A histidine stands among leucines on one helical face of the target, a RING-type E3 ubiquitin transferase from Oikopleura dioica. The binder, a 67-residue minibinder, lays two helices and their connecting loop against this face.

Target sequence: MPNIFDQLHKEGKQLFEAKKYHQARQSFSEALLLSPDDPSMFCCGKILCSMNQANMGQALSDAEEFVGLCPNDFNAHHYLGLVHMSLDNHEDALNALATANRLKLAQDKSYAEFPSEDDDVFV

Starting binder: MSKKELKKIKKAFKLLKESKKQYKEAKKSGDEDFPDDPLEFYEDAIKSVKKYAKKKYPDLDVEEFLR

All structures and effects described here come from computational prediction and may not reflect real binding. Substitutions are always in the binder; three-letter names denote target residues unless marked as the binder's.

## Mutant 1

K8R changes a first-helix lysine touching Leu94 and Asn95, and P35V a loop proline on Phe16. In the second helix, F41W replaces a ring against Leu48, Met51 and Asn52, and A45S an alanine on Met85. Predicted affinity probably sinks below that of the starting design. The arginine gains a salt bridge to Glu91 and the valine meets Phe28, but the tryptophan loses Leu48 and binder Ile9 loses Leu94. Poorer hydrophobic packing may outweigh the gains.

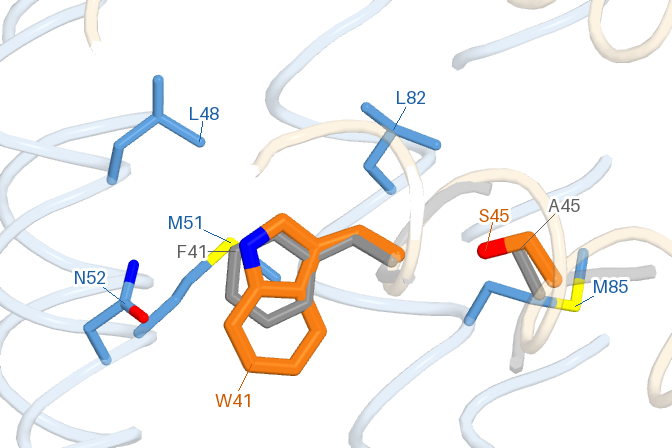
F41W and A45S near Leu48, Met51 and Met85, with old side chains gray, new ones orange and target residues blue. The close-ups each come from a single predicted structure, whose polar contacts are dashed; the discussion ignores those that don't recur across predictions.

## Mutant 2

L15K replaces a first-helix leucine nestled among His78, Leu97, Ala100 and Asn101; F34L changes a loop residue grazing Glu17. Against the starting design, predicted binding is judged far worse. No reliable pose emerges, plausibly because a charge is costly to bury in the leucine's place.

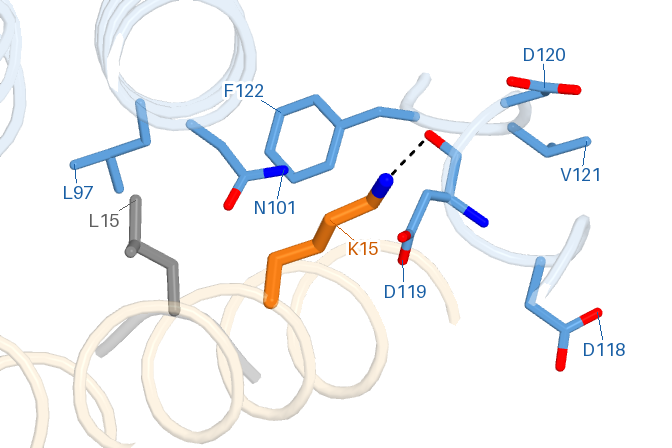
L15K with Leu97, Asn101 and Phe122.

## Mutant 3

K8L removes the lysine that packs against Leu94 and hydrogen-bonds to Asn95. K11E reverses a first-helix charge that brushes Asn101. The computed verdict is a gain, and both substitutions are kept. The new side chains only skim the surface around Ala98, so contacts do not explain the result.

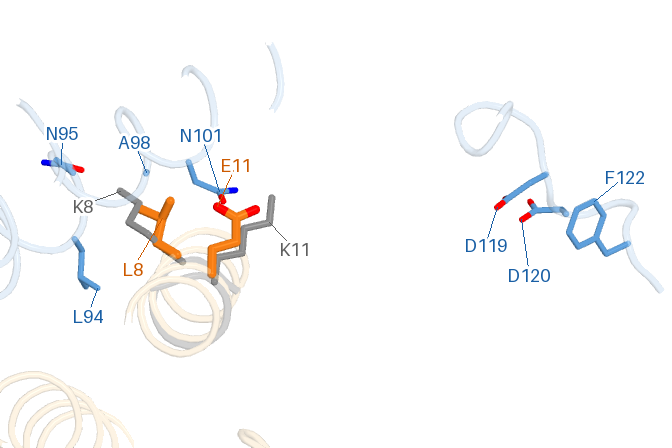
K8L and K11E near Leu94, Asn95, Ala98 and Asn101.

## Mutant 4

L16Y enlarges a first-helix leucine resting on Leu97, and F41Y adds a hydroxyl to the ring beside Leu48, Met51 and Asn52. The expected effect on affinity is strongly detrimental. The model finds no convincing placement. Crowding at Leu97 is possible, but neither substitution is isolated.

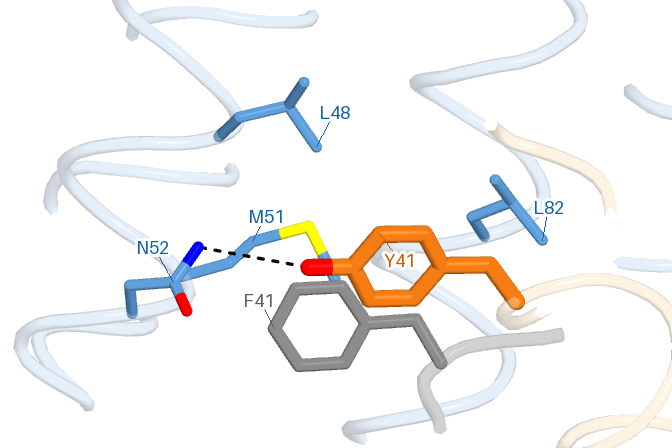
F41Y with Leu48, Met51 and Asn52.

## Mutant 5

E5Y removes a negative charge near Glu91, and E32Q alters a loop residue whose backbone bonds to Lys13. P35N replaces a proline now without a stable partner, while F41A strips the ring from Leu48, Met51 and Asn52. One would expect weaker binding than with the best design so far. The tyrosine meets Glu91 and the asparagine Phe28, but the glutamine loses the backbone bond and the alanine hardly reaches Leu48. The missing ring is a likely cost.

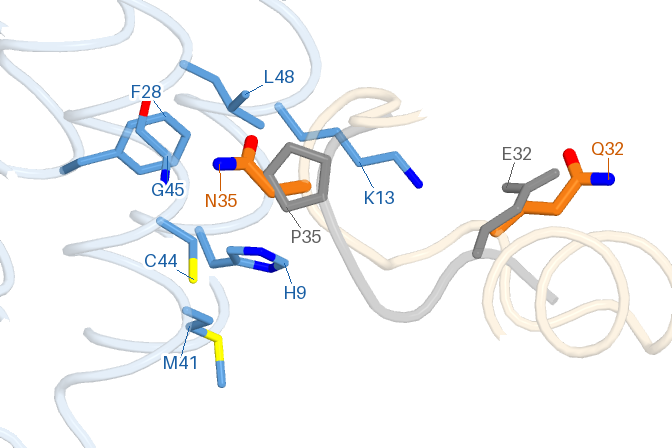
P35N and E32Q near Lys13 and Phe28.

## Mutant 6

L8E and E11K change light contacts around Ala98. In the second helix, P38G removes a proline on Leu48, and S48A a serine that touches Met85 and hydrogen-bonds to Asp88 and His90. Predicted affinity probably falls far below the best design so far. No dependable pose remains; lost hydrogen bonds and a more flexible backbone could both contribute.

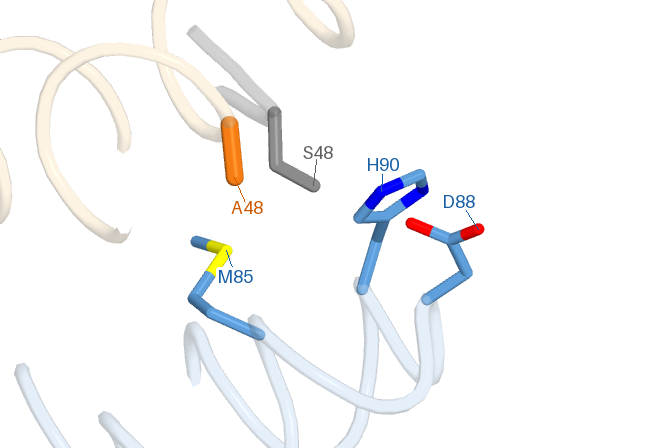
S48A with Met85, Asp88 and His90.

## Mutant 7

E5Q neutralizes the charge near Glu91. Y42P replaces a second-helix tyrosine that bonds to His78 and lies against Leu82. Modelled binding is judged much worse. The glutamine makes only glancing contacts, and the proline loses His78 and scarcely meets Leu82. Lacking a backbone amide hydrogen, proline probably also distorts the helix.

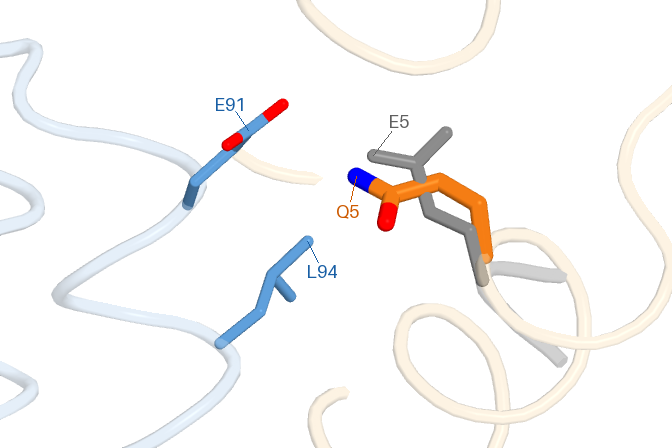
E5Q beside Glu91 and Leu94.

## Mutant 8

L8N and E11R alter the light contacts near Ala98. S48P replaces the serine bonded to Asp88 and His90, and Y52W enlarges a second-helix tyrosine on His90 and Leu94. The computed verdict is a large loss. The binder has no trustworthy pose, and a proline inside the helix is again a suspect.

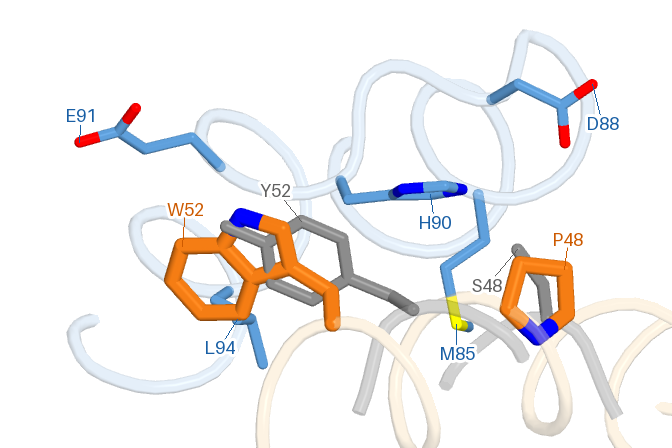
Y52W and S48P near Met85, Asp88, His90 and Leu94.

## Mutant 9

L8M changes the leucine skimming Leu94 and Asn95, and Y52L removes the ring on His90 and Leu94. The predicted effect on affinity is strongly detrimental. Both new residues pack against those same partners, although binder Ser48 loses its bond to His90. This seems too little to explain so large a drop.

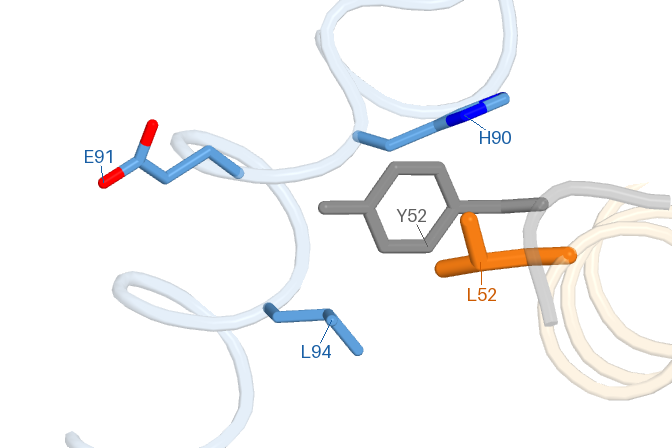
Y52L with His90, Glu91 and Leu94.

## Mutant 10

F41Y modifies the ring on Leu48, Met51 and Asn52, and Y42I replaces the tyrosine on His78 and Leu82. One would expect far tighter binding than with the best design so far, and both are carried forward. The new tyrosine holds Leu48 and Met51; the isoleucine keeps His78 and Leu82 without a hydrogen bond. Binder Leu15 regains contact with His78, and binder Asp33 packs against Lys13. A more compact residue at 42 may let the helices settle better. F41Y also appeared in mutant 4, so its effect there may have been swamped by L16Y.

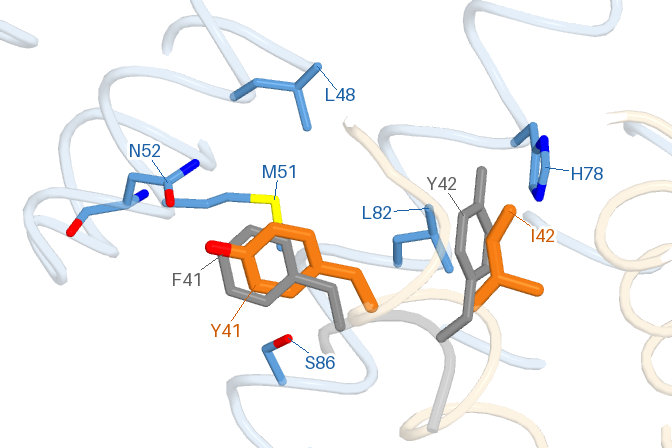
F41Y and Y42I near Leu48, Met51, His78 and Leu82.

## Mutant 11

L15F enlarges the leucine among His78, Leu97, Ala100 and Asn101. D33E lengthens the loop acid paired with Lys13, P35G replaces the unengaged proline, and D37S changes an aspartate on Phe16. Predicted affinity probably rises above the best design so far, and all four are kept. The phenylalanine gives up Leu97 but adds Phe74, Lys104 and Phe122, apparently filling a wider pocket. The glutamate bonds to His9 as well as Lys13, the serine bonds to Asn52, and the glycine stays unengaged. Credit cannot be divided among them.

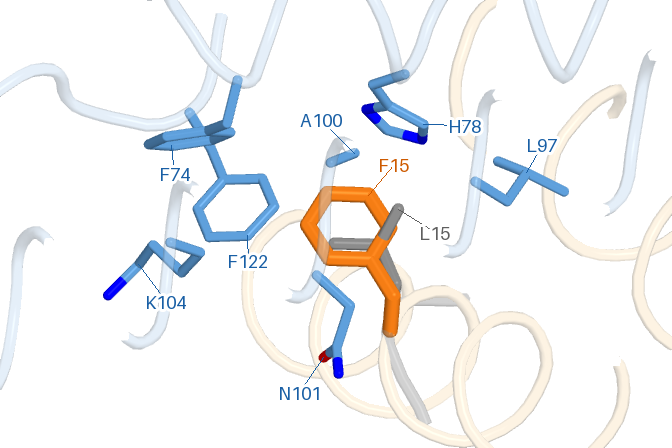
L15F among Phe74, His78, Ala100, Asn101, Lys104 and Phe122.

## Mutant 12

S37L replaces the serine on Phe16 and Asn52, and A45V enlarges the alanine on Met85. Modelled binding is judged worse. The leucine lands on His78, Tyr79 and Leu82, the valine moves to Leu82, and binder Phe15 loses Phe122. The extra bulk seems to shift the binder.

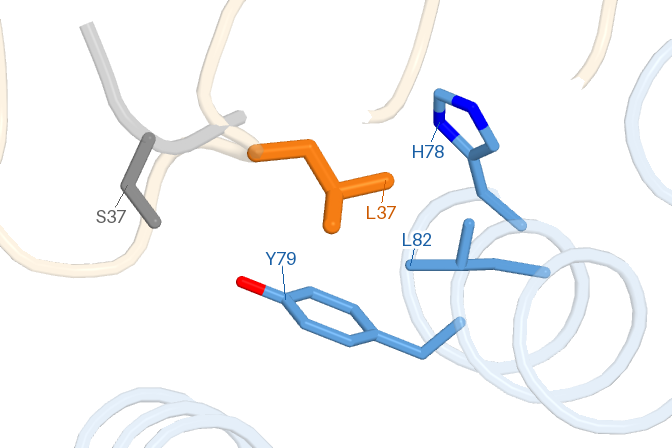
S37L with His78, Tyr79 and Leu82, the old binder laid onto the new pose.

## Mutant 13

Y23V removes a first-helix tyrosine that bonds to Tyr79 and the Val123 backbone and rests on Phe122. F34L shrinks a ring that by now sits among Phe16, Phe28, Met41, Cys44, Gly45 and Leu48. The computed verdict is a loss. The valine finds no lasting partner, and the leucine touches only Lys13, Phe16 and Leu48. Both seem too short to replace the rings.

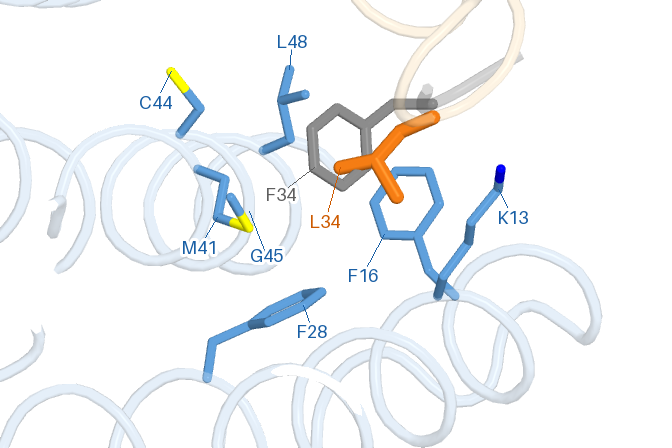
F34L near Phe16, Phe28, Met41, Cys44, Gly45 and Leu48.

## Mutant 14

K14Q changes a lysine brushing Asn101, and E33Y removes the acid bonded to His9 and Lys13. F34Y adds a hydroxyl in the Phe28 pocket, and I42W enlarges the isoleucine on His78 and Leu82. The expected effect on affinity is strongly detrimental. The glutamine disengages, the salt bridge disappears, and binder Tyr34 bonds to His9 but leaves Met41 and Cys44. The tryptophan bonds to His78 while binder Ser19 loses that partner. The new hydrogen bonds apparently cannot repay these losses.

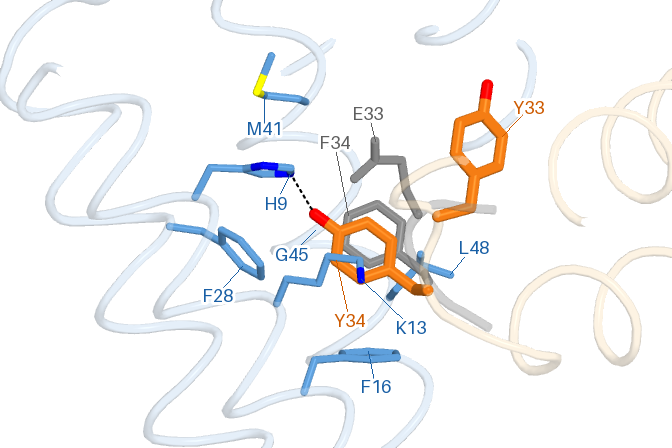
F34Y and E33Y near His9, Lys13, Phe16 and Phe28.

## Mutant 15

E11K reverses an acid now paired with Arg102, and F15L shrinks the ring reaching Phe74 and Phe122. E33D shortens the partner of Lys13, and I42F puts a ring on His78 and Leu82. One would expect weaker binding than with the best design so far. Positions 33 and 42 keep their partners, but the lysine meets Asp119 instead of Arg102, and the leucine misses Phe74, Lys104 and Phe122. The lost salt bridge and underfilled pocket are plausible causes.

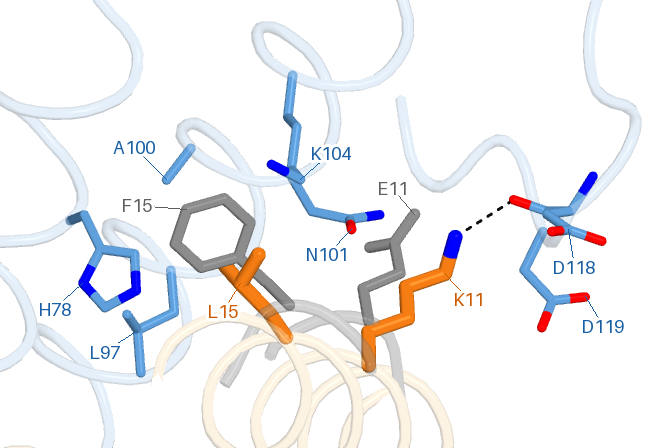
F15L and E11K near His78, Leu97, Asn101 and Asp119.

## Mutant 16

L8S replaces the leucine skimming Leu94 and Asn95, and F34V the ring in the Phe28 pocket. Predicted affinity probably sinks below the best design so far. The serine remains peripheral, the valine merely grazes Lys13, and several binder contacts with Phe122 vanish. The vacated pocket is the likelier cause.

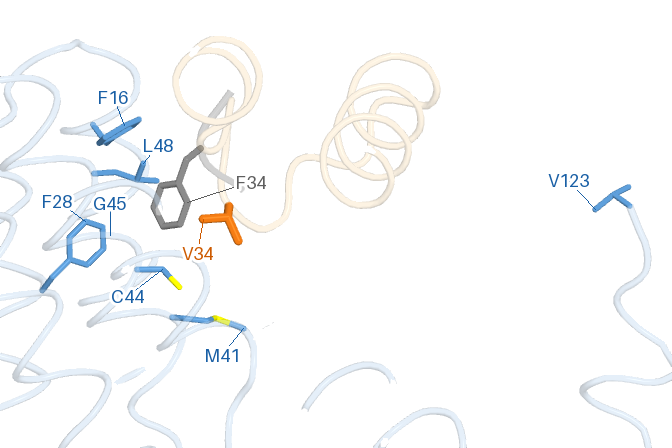
F34V with Phe16, Phe28, Met41 and Leu48.

## Mutant 17

I9F enlarges a first-helix isoleucine on Leu94, and L16K puts a charge where leucine meets Leu97. Modelled binding is judged far worse. No credible pose is found. Together with mutant 4, this suggests that position 16 prefers a moderate aliphatic side chain, although it never changes alone.

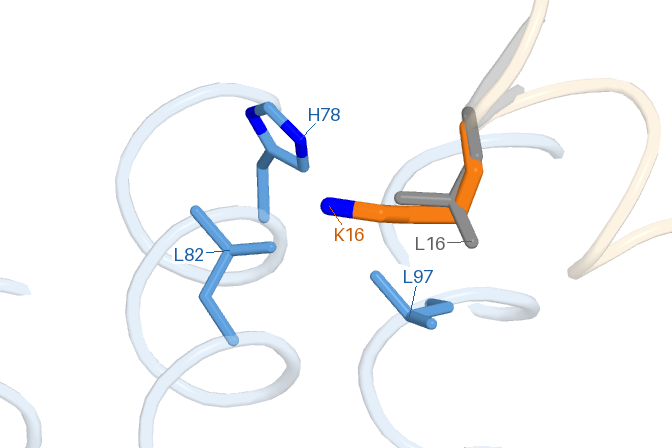
L16K with His78, Leu82 and Leu97.

## What the target wants

The best design overall is mutant 11, carrying K8L, K11E, L15F, D33E, P35G, D37S, F41Y and Y42I. It has a confidently modelled interface and is predicted to bind far better than the start.

Final binder: MSKKELKLIKEAFKFLKESKKQYKEAKKSGDEEFGDSPLEYIEDAIKSVKKYAKKKYPDLDVEEFLR

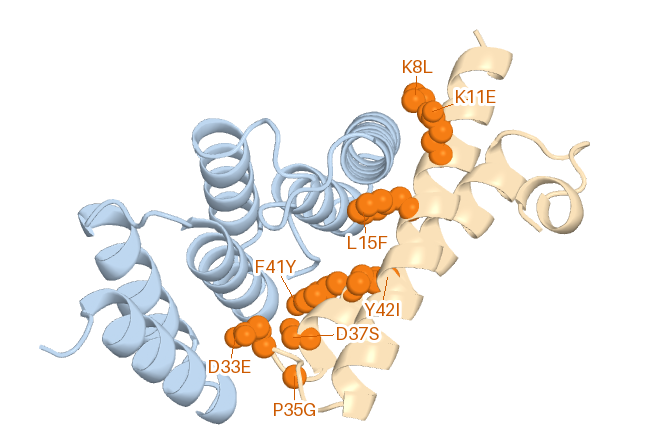
The final complex, with the target pale blue, the binder pale orange and side chains that differ from the start as orange spheres.

The predictions favor phenylalanine at binder positions 15 and 34, one filling the pocket between His78 and Phe122, the other that around Phe16 and Phe28. They favor tyrosines at 23 by Tyr79, at 41 by Met51 and Asn52, and at 52 by His90. Aliphatic residues suit 9, 16 and 42, facing Leu94, Leu97 and Leu82. Acids at 11 and 33 complement Arg102 and Lys13, and small residues fit at 37, 45 and 48.

The predictions disfavor lysine at 15 or 16, proline at 42 or 48, extra bulk at 37 and 45, and shrinking the anchoring rings. Every mutant combines substitutions, so each preference remains an inference.